Designing a minibinder for a bacterial DUF1643 domain-containing protein

Target sequence: MQRIDLSLTMSSLQPWRHSEARFSPCGAYRYRLWRIWGEGEPQRRLCMIMLNPSTADEFKNDPTVERCCRRARMWGYDRLDVVNIFALRSTDPQGLYLCDDPVGEDNDAAILEAAREADLAVAAWGNHGRLGGRGGHVLAMLKSAGVELHAFKLSQVGEPVHPLYQPYSALPQPL

Starting binder: QELSPEEAALKRQSELADAAIDEFPETGIELEEEELPITLGEMVVRKYGMTVEEAMSFFGLSPEHQEELRRRLAQ

Folding the sequences together gives this model.
């Protein structure tokens, strides 16, 4: 893992140069969102694997993605990929419990692709990851694929904590 | 470079939240993950000038936590 130099004085983030999002055809699922700040190739890539999409898209951040973008730049990454263990777009985690398929048909593939391409992959989905054993499934899948996952820390119930509440000085560690 | 009002609000809220999140470890208080949003929400409102509505939205408070935040701030 490349050494990361953190600075809290990076509050004046540069706009990304490019961003895209991959949605299901019906729009109910967001499988992948990415931001690119670097010019040319190769890019240093951070992958954040969180719970489920809220309101961010290729044009705008929500609070979580805003802090993830700042982390990516402070840590020296040229590209951020956001994927989620549930692809269902919902601003309320209870929506995950009410939906027959909160994961989404293409979500395992999207997670695997983004995590394999990343220079650092961070698990950060919180305690709701226990729904349907989904967190455990994603961990097993990525381990089987040879992906080295990191996390800020594990909660008391054993899930990797969500990044919104973590200080920028917190660095992810190998799981 | 000009930010939309929405973008400017998010940047300001993120800076206020950053201050609270950085201060919280110094308190020495250990909280479960489920308790962090309400405690940080209270801190940003009381100490850092975020409005109650902004804090509830920024930290994604559940309806139960929104009611509790209002209750705490009424004291």
């Amino acid at each position: 893992m490349q050494r990361i130099d953190l600075s809290l004085t990076m509050s004046s983030l540069q706009p990304w140069r490019h961003s895209e999002a991959r949605f299901s055809p019906c729009g109910a699922y967001r499988y992948r969102l990415w931001r690119i700040w670097g010019e040319g190739e190769p890019q240093r890539r951070l992958c954040m694997i969180m719970l489920n999409p809220s309101t961010a898209d290729e044009f705008k951040n929500d609070p979580t993605v805003e802090r993830c973008c700042r982390r990516a730049r402070m840590w020296g990454y040229d590209r951020l990929d956001v994927v989620n263990i549930f692809a269902l777009r919902s601003t309320d985690p209870q929506g995950l419990y009410l939906c027959d398929d909160p994961v989404g048909e293409d979500n395992d593939a999207a997670i695997l692709e983004a995590a394999r391409e990343a220079d650092l992959a961070v698990a950060a989905w919180g305690n709701h990851g226990r729904l349907g054993g989904r967190g455990g499934h994603v961990l097993a899948m990525l381990k089987s694929a040879g992906v080295e996952l990191h996390a800020f820390k594990l909660s008391q119930v054993g899930e990797p904590v969500h990044p919104l509440y973590q200080p920028y000085s917190a660095l992810p560690q190998p799981l | 470079q000009e930010l939309s009002p929405e973008e400017a609000a998010l940047k300001r809220q993120s800076e206020l939240a950053d201050a609270a999140i950085d201060e919280f470890p110094e308190t020495g208080i250990e909280l479960e993950e489920e308790e962090l949003p309400i405690t940080l929400g209270e801190m940003v409102v009381r100490k850092y000038g975020m409005t109650v509505e902004e804090a509830m939205s920024f930290f994604g408070l559940s309806p139960e936590h929104q009611e509790e935040l209002r209750r705490r701030l009424a004291q």

All structures and outcomes here are computed predictions, and none has been confirmed by experiment.

1. What does the edit Phe58 to Leu do in the binder's third helix? It scores far below the starting design, which remains the parent. Phe58 rests against target Pro63 and Leu164, whereas the leucine variant cannot be placed reliably. A smaller, branched side chain may not replace the ring's broad face.

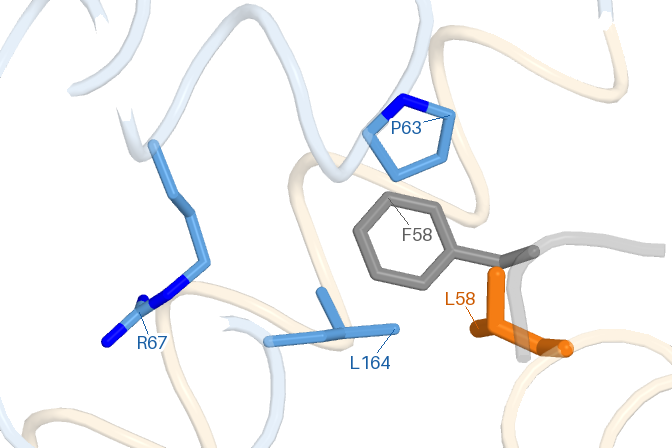
Phe58 to Leu near target Pro63, Arg67 and Leu164, with the old side chain gray, the new one orange and target residues blue. In every panel, a dashed line is a polar contact in that particular model; the text goes by what most predictions agree on, which may be fewer bonds.

2. And Phe58 to Met? The predicted effect is strongly negative, so Phe58 stays. Methionine is hydrophobic and flexible, yet the binder's placement is again uncertain, suggesting that the Pro63 and Leu164 patch prefers a flat, rigid ring.

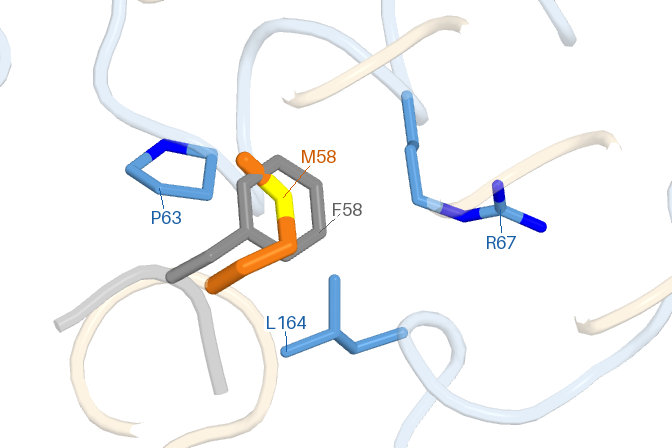
Phe58 to Met near target Pro63, Arg67 and Leu164.

3. How does Leu10 to His fare in the binder's first helix? It badly underperforms in silico and is dropped. Leucine nestles against target Asn61, Asp62, Pro63 and Glu66, while histidine offers just a hydrogen bond to Glu66. Other contacts rearrange too, and one polar bond seems a poor trade for a close fit.

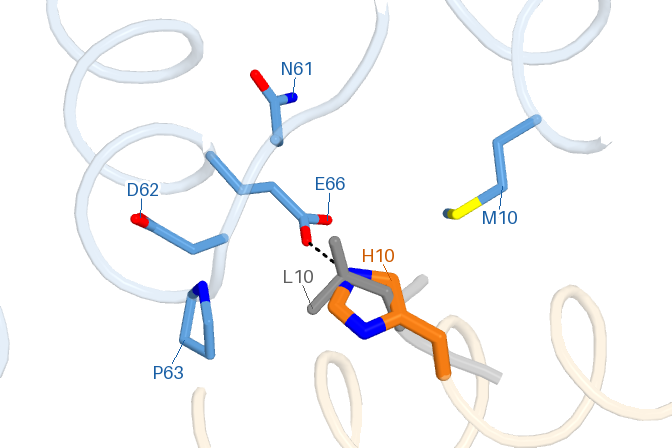
Leu10 to His beside target Asn61, Asp62, Pro63 and Glu66.

4. What comes of Glu32 to Tyr, in the loop after the binder's first helix? It scores above the parent and replaces it. Glutamate's hydrogen bond to target Gln156 disappears, and tyrosine finds no lasting partner. The binder shifts, with its Glu15 taking over from Asp18 in a salt bridge to target Arg70. The benefit may come from this repositioning, since the ring's contacts do not explain it.

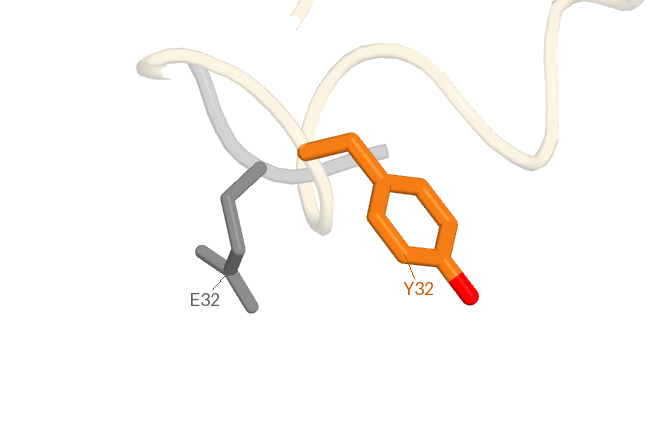
Glu32 to Tyr, with the old binder laid onto the new pose and no target residue close enough to draw.

5. What about binder Leu10 to Val? This variant is expected to be a much weaker binder and is discarded. No dependable pose emerges. Valine is shorter and less suited to helices, so it probably cannot fill leucine's place against target residues 61 to 63 and Glu66.

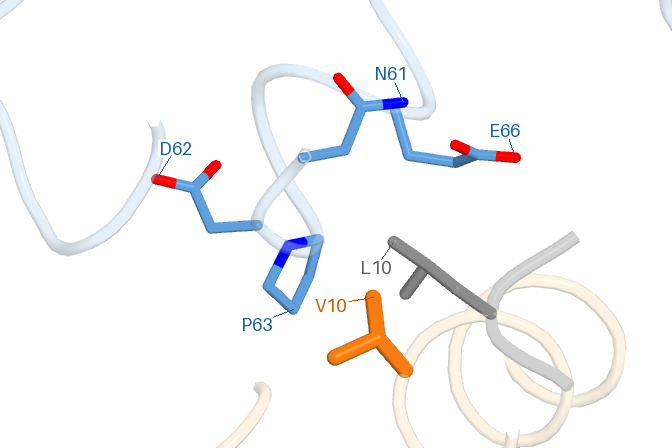
Leu10 to Val beside target Asn61, Asp62, Pro63 and Glu66.

6. How does Lys11 to Glu, a charge reversal in the first helix, turn out? The predicted effect is negative, and the parent stands. Both residues touch target Leu13, but lysine's salt bridge with target Glu66 gives way to two neighboring negative charges, a likely penalty in this pose.

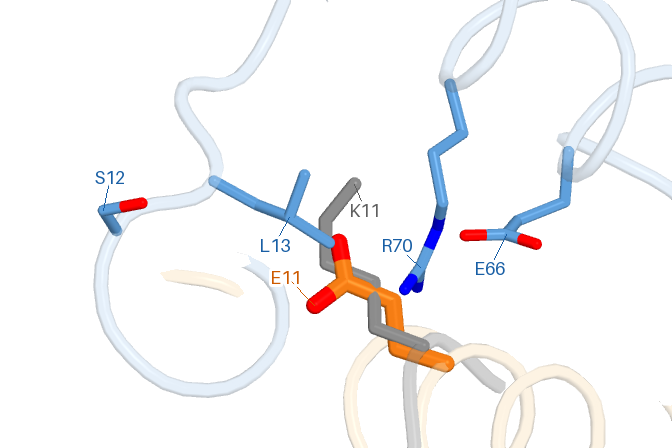
Lys11 to Glu near target Ser12, Leu13, Glu66 and Arg70.

7. What happens with Ser14 to Thr, one helical turn along? It outperforms the parent in silico and is carried forward. A backbone hydrogen bond to target Arg67 gives way to packing against Glu66 and Arg70, plausibly helped by threonine's extra methyl group. The pose shifts, and binder Asp18 regains its salt bridge to Arg70 and a hydrogen bond to target Tyr168. Binder Lys11 now lies near the similarly charged Arg70.

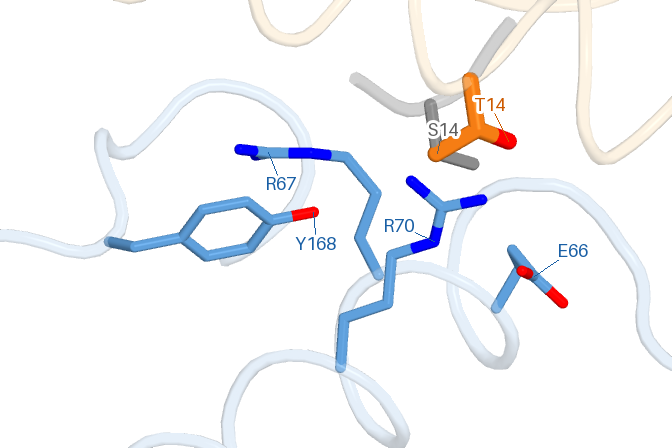
Ser14 to Thr near target Glu66, Arg67, Arg70 and Tyr168.

8. Does Glu30 to Ala, in the binder's loop, make a difference? It scores below the parent, so Glu30 is kept. Neither residue holds a persistent target contact, although binder Glu33 loses touch with target Val161. The contacts leave the decline largely unexplained.

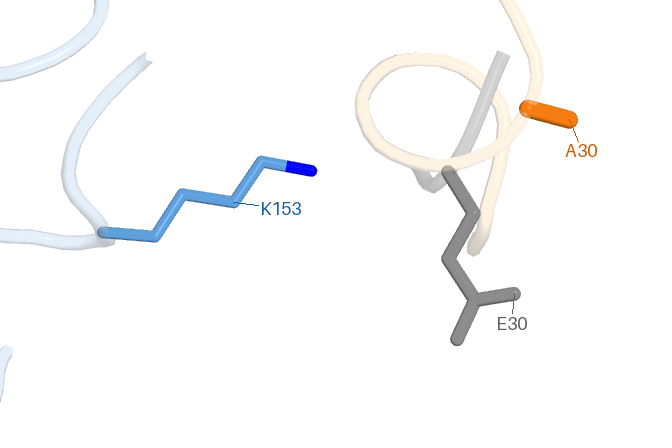
Glu30 to Ala near target Lys153.

9. What if Glu7 to Arg, in the first helix, accompanies Glu30 to Ala? The pair scores far below the parent and is set aside. Glu7 only grazes the target's Phe59, and the variant has no trustworthy placement. Because Ala30 alone costs less, Arg7 probably adds to the damage, at least in this combination.

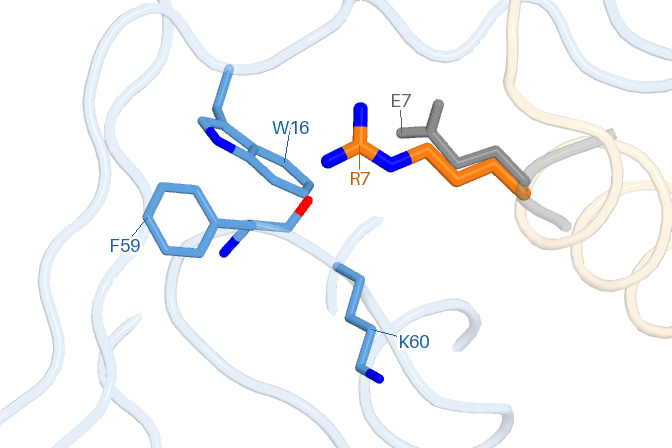
Glu7 to Arg near target Trp16, Phe59 and Lys60, with the variant laid onto the parent's pose.

10. How do Lys11 to Glu and Pro25 to Ala, both in the first helix, work together? The predicted effect is positive, and both enter the parent. Position 11 gives up its salt bridge with target Glu66 but escapes the like charge of Arg70. It now lies along target Met10, Ser11 and Ser12, hydrogen bonding to the Ser12 backbone. Ala25 meets target Pro167, which Pro25 was no longer holding, and binder Glu30 gains a salt bridge with target Lys153. Neither edit can be credited alone, though Glu11 has different surroundings than in step 6.

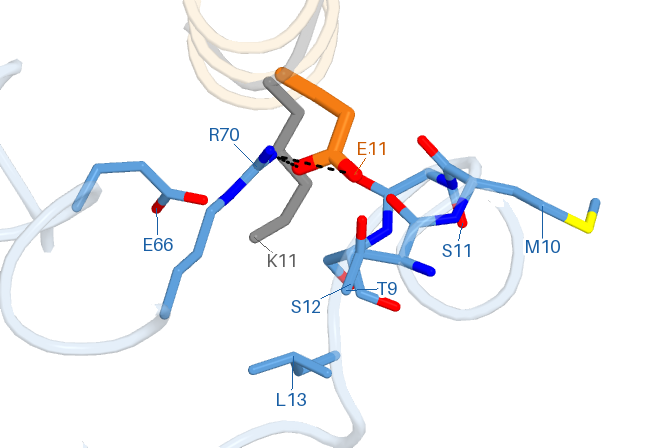
Lys11 to Glu near target Met10, Ser11, Ser12, Glu66 and Arg70.

11. What follows from binder Glu11 to Ala? It scores level with the parent, which is retained. Alanine gives up the contacts with target Met10 through Ser12 and merely brushes Arg70, so those contacts appear dispensable.

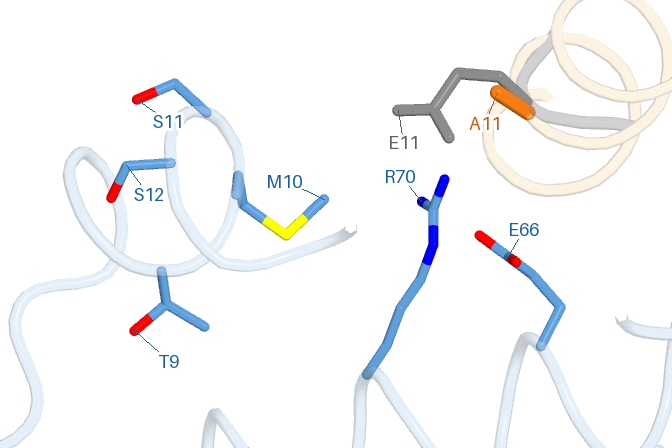
Glu11 to Ala near target Met10, Ser11, Ser12 and Arg70.

12. How does Glu15 to Ile go in the same helix? The predicted effect is neutral, and Glu15 stays. Glutamate skims target Met10 and Arg70, whereas isoleucine leans on target Leu6. Binder Tyr48 also reaches target Ile4, but Asp18 loses its salt bridge to Arg70, so gains and losses may cancel.

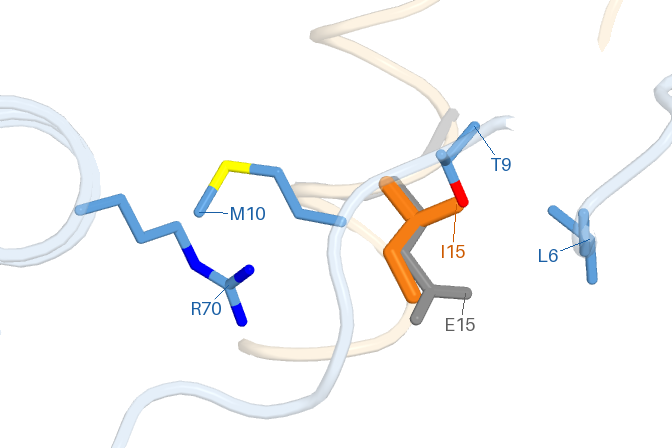
Glu15 to Ile near target Leu6, Met10 and Arg70.

13. What does Tyr32 to Gln do in the binder's loop? It performs about equally in silico and is not adopted. Tyrosine by now rests against target Gln156, and glutamine keeps that contact while adding a hydrogen bond. The ring therefore seems unnecessary, and being uncharged may be what sets both apart from the original glutamate.

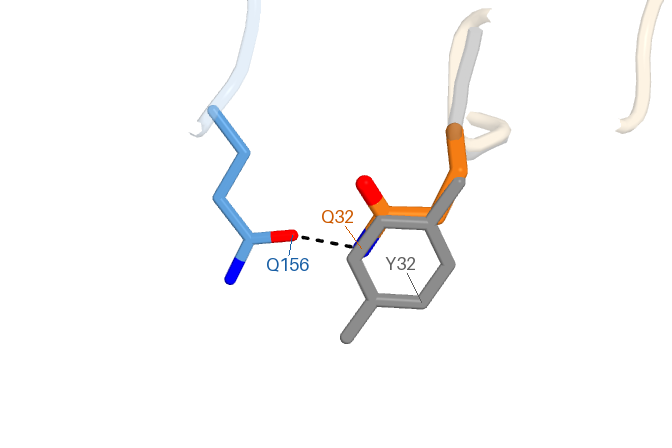
Tyr32 to Gln beside target Gln156.

14. What about Met56 to Ile with Glu67 to Ala, in the binder's third and fourth helices? The pair scores much like the parent and is left behind. Neither position steadily touches the target before or after, which fits the lack of change.

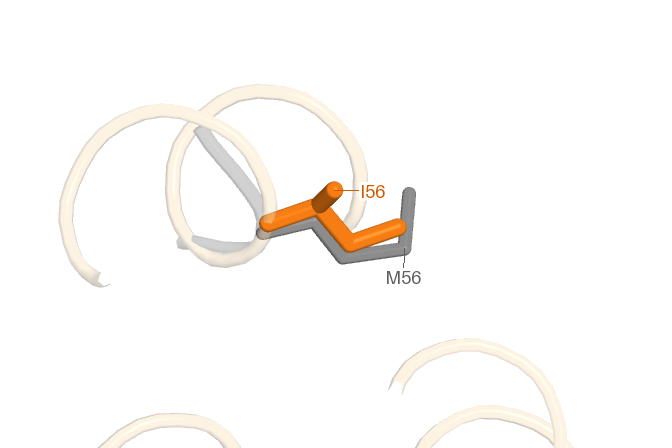
Met56 to Ile, with no target residue close enough to draw.

15. How does the binder's Phe59 to Met fare in the third helix? Predicted binding is essentially unchanged, and Phe59 remains. Methionine loses contact with target Leu164 but preserves the packing and backbone hydrogen bond with Tyr165. That may be why this position accepts a swap that position 58 does not.

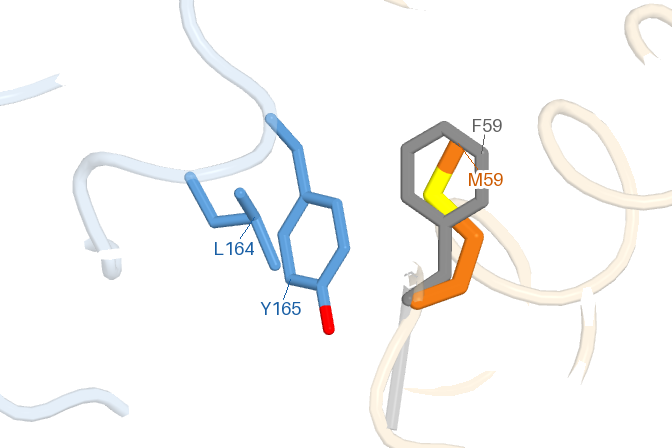
Binder Phe59 to Met beside target Leu164 and Tyr165.

16. Does Leu3 to Met matter, near the binder's N-terminus? The predicted effect is negligible, so the parent holds. Leucine touches target Ser11 and methionine has no regular partner, suggesting that this peripheral contact contributes little.

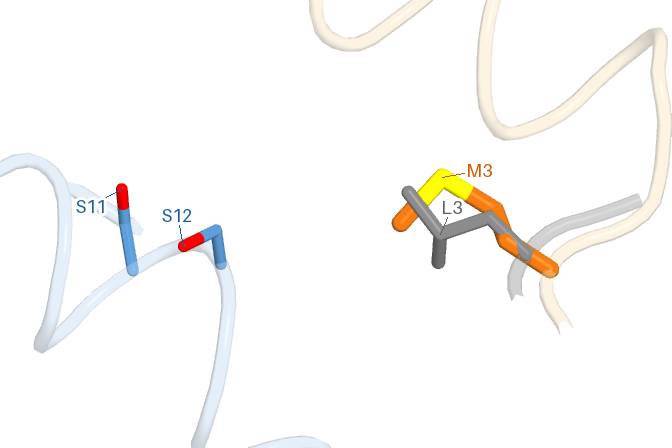
Leu3 to Met near target Ser11 and Ser12.

17. And binder Glu11 to Asn? It scores on a par with the parent and is not kept. Asparagine exchanges the contacts along target Met10 through Ser12 for a hydrogen bond to Arg70. As with alanine, a negative charge appears optional here.

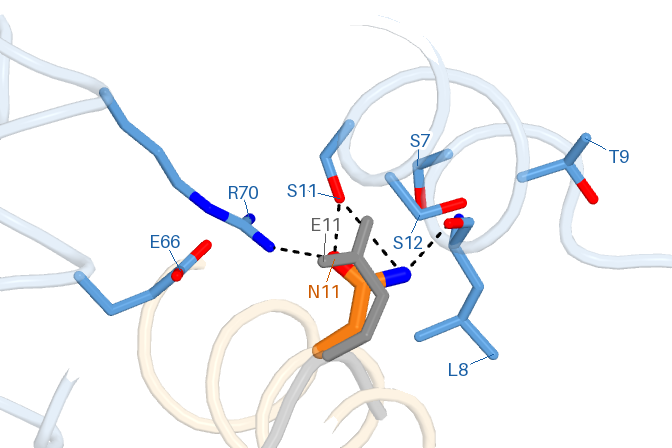
Glu11 to Asn near target Ser11, Ser12, Glu66 and Arg70.

18. What results from Ile21 to Val and Glu33 to Gln, in the binder's first and second helices? Together they match the parent in silico and are not adopted. The shorter valine keeps target Gln166 and Pro167 but loses Arg67 and Tyr165. Gln33 leaves target Gly126 and the hydrogen bonds to Asn127, settling against Ser155 and Val161. The pair is tolerated, but the separate effects are unknown.

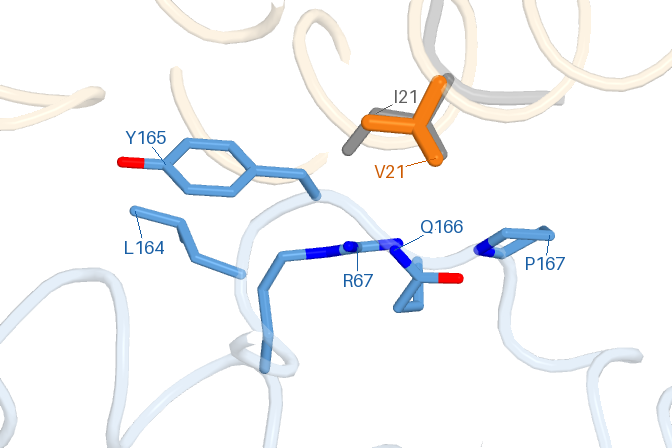
Ile21 to Val near target Arg67, Tyr165, Gln166 and Pro167.

The best design comes from step 10 and carries Lys11 to Glu, Ser14 to Thr, Pro25 to Ala and Glu32 to Tyr. It scores far above the start, with a confidently predicted interface.

Final binder: QELSPEEAALERQTELADAAIDEFAETGIELYEEELPITLGEMVVRKYGMTVEEAMSFFGLSPEHQEELRRRLAQ

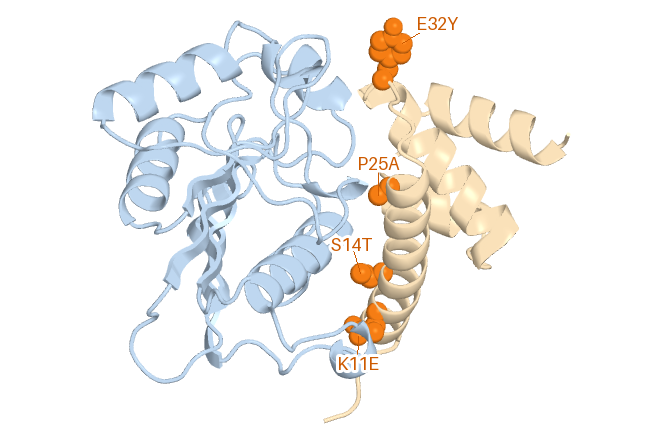
The final complex, with the target pale blue, the binder pale orange and side chains that differ from the start as orange spheres.

What does this target want from a binder? The predictions favor leucine at binder position 10 and phenylalanine at 58, both against target Pro63, along with threonine at 14 beside target Glu66 and Arg70. They also favor glutamate at 30, within reach of target Lys153, and an uncharged residue such as tyrosine or glutamine at 32.

In the modelled complex, binder Ile21, Leu36, Pro37, Leu40 and Phe59 give target Tyr165 a hydrophobic surround, with methionine acceptable at 59, and Ala25 meets target Pro167. Binder Asp18 pairs with target Arg67 and Arg70, while Glu33 and Glu34 hydrogen bond to target Asn127. Positions 18, 34, 36, 37 and 40 are never edited, so their preferences are only inferred. Positions 3, 11 and 15 tolerate the alternatives tried in this design.

The predictions disfavor histidine or valine at 10, leucine or methionine at 58, alanine at 30 (especially with arginine at 7), and an acidic side chain pressed against target Glu66.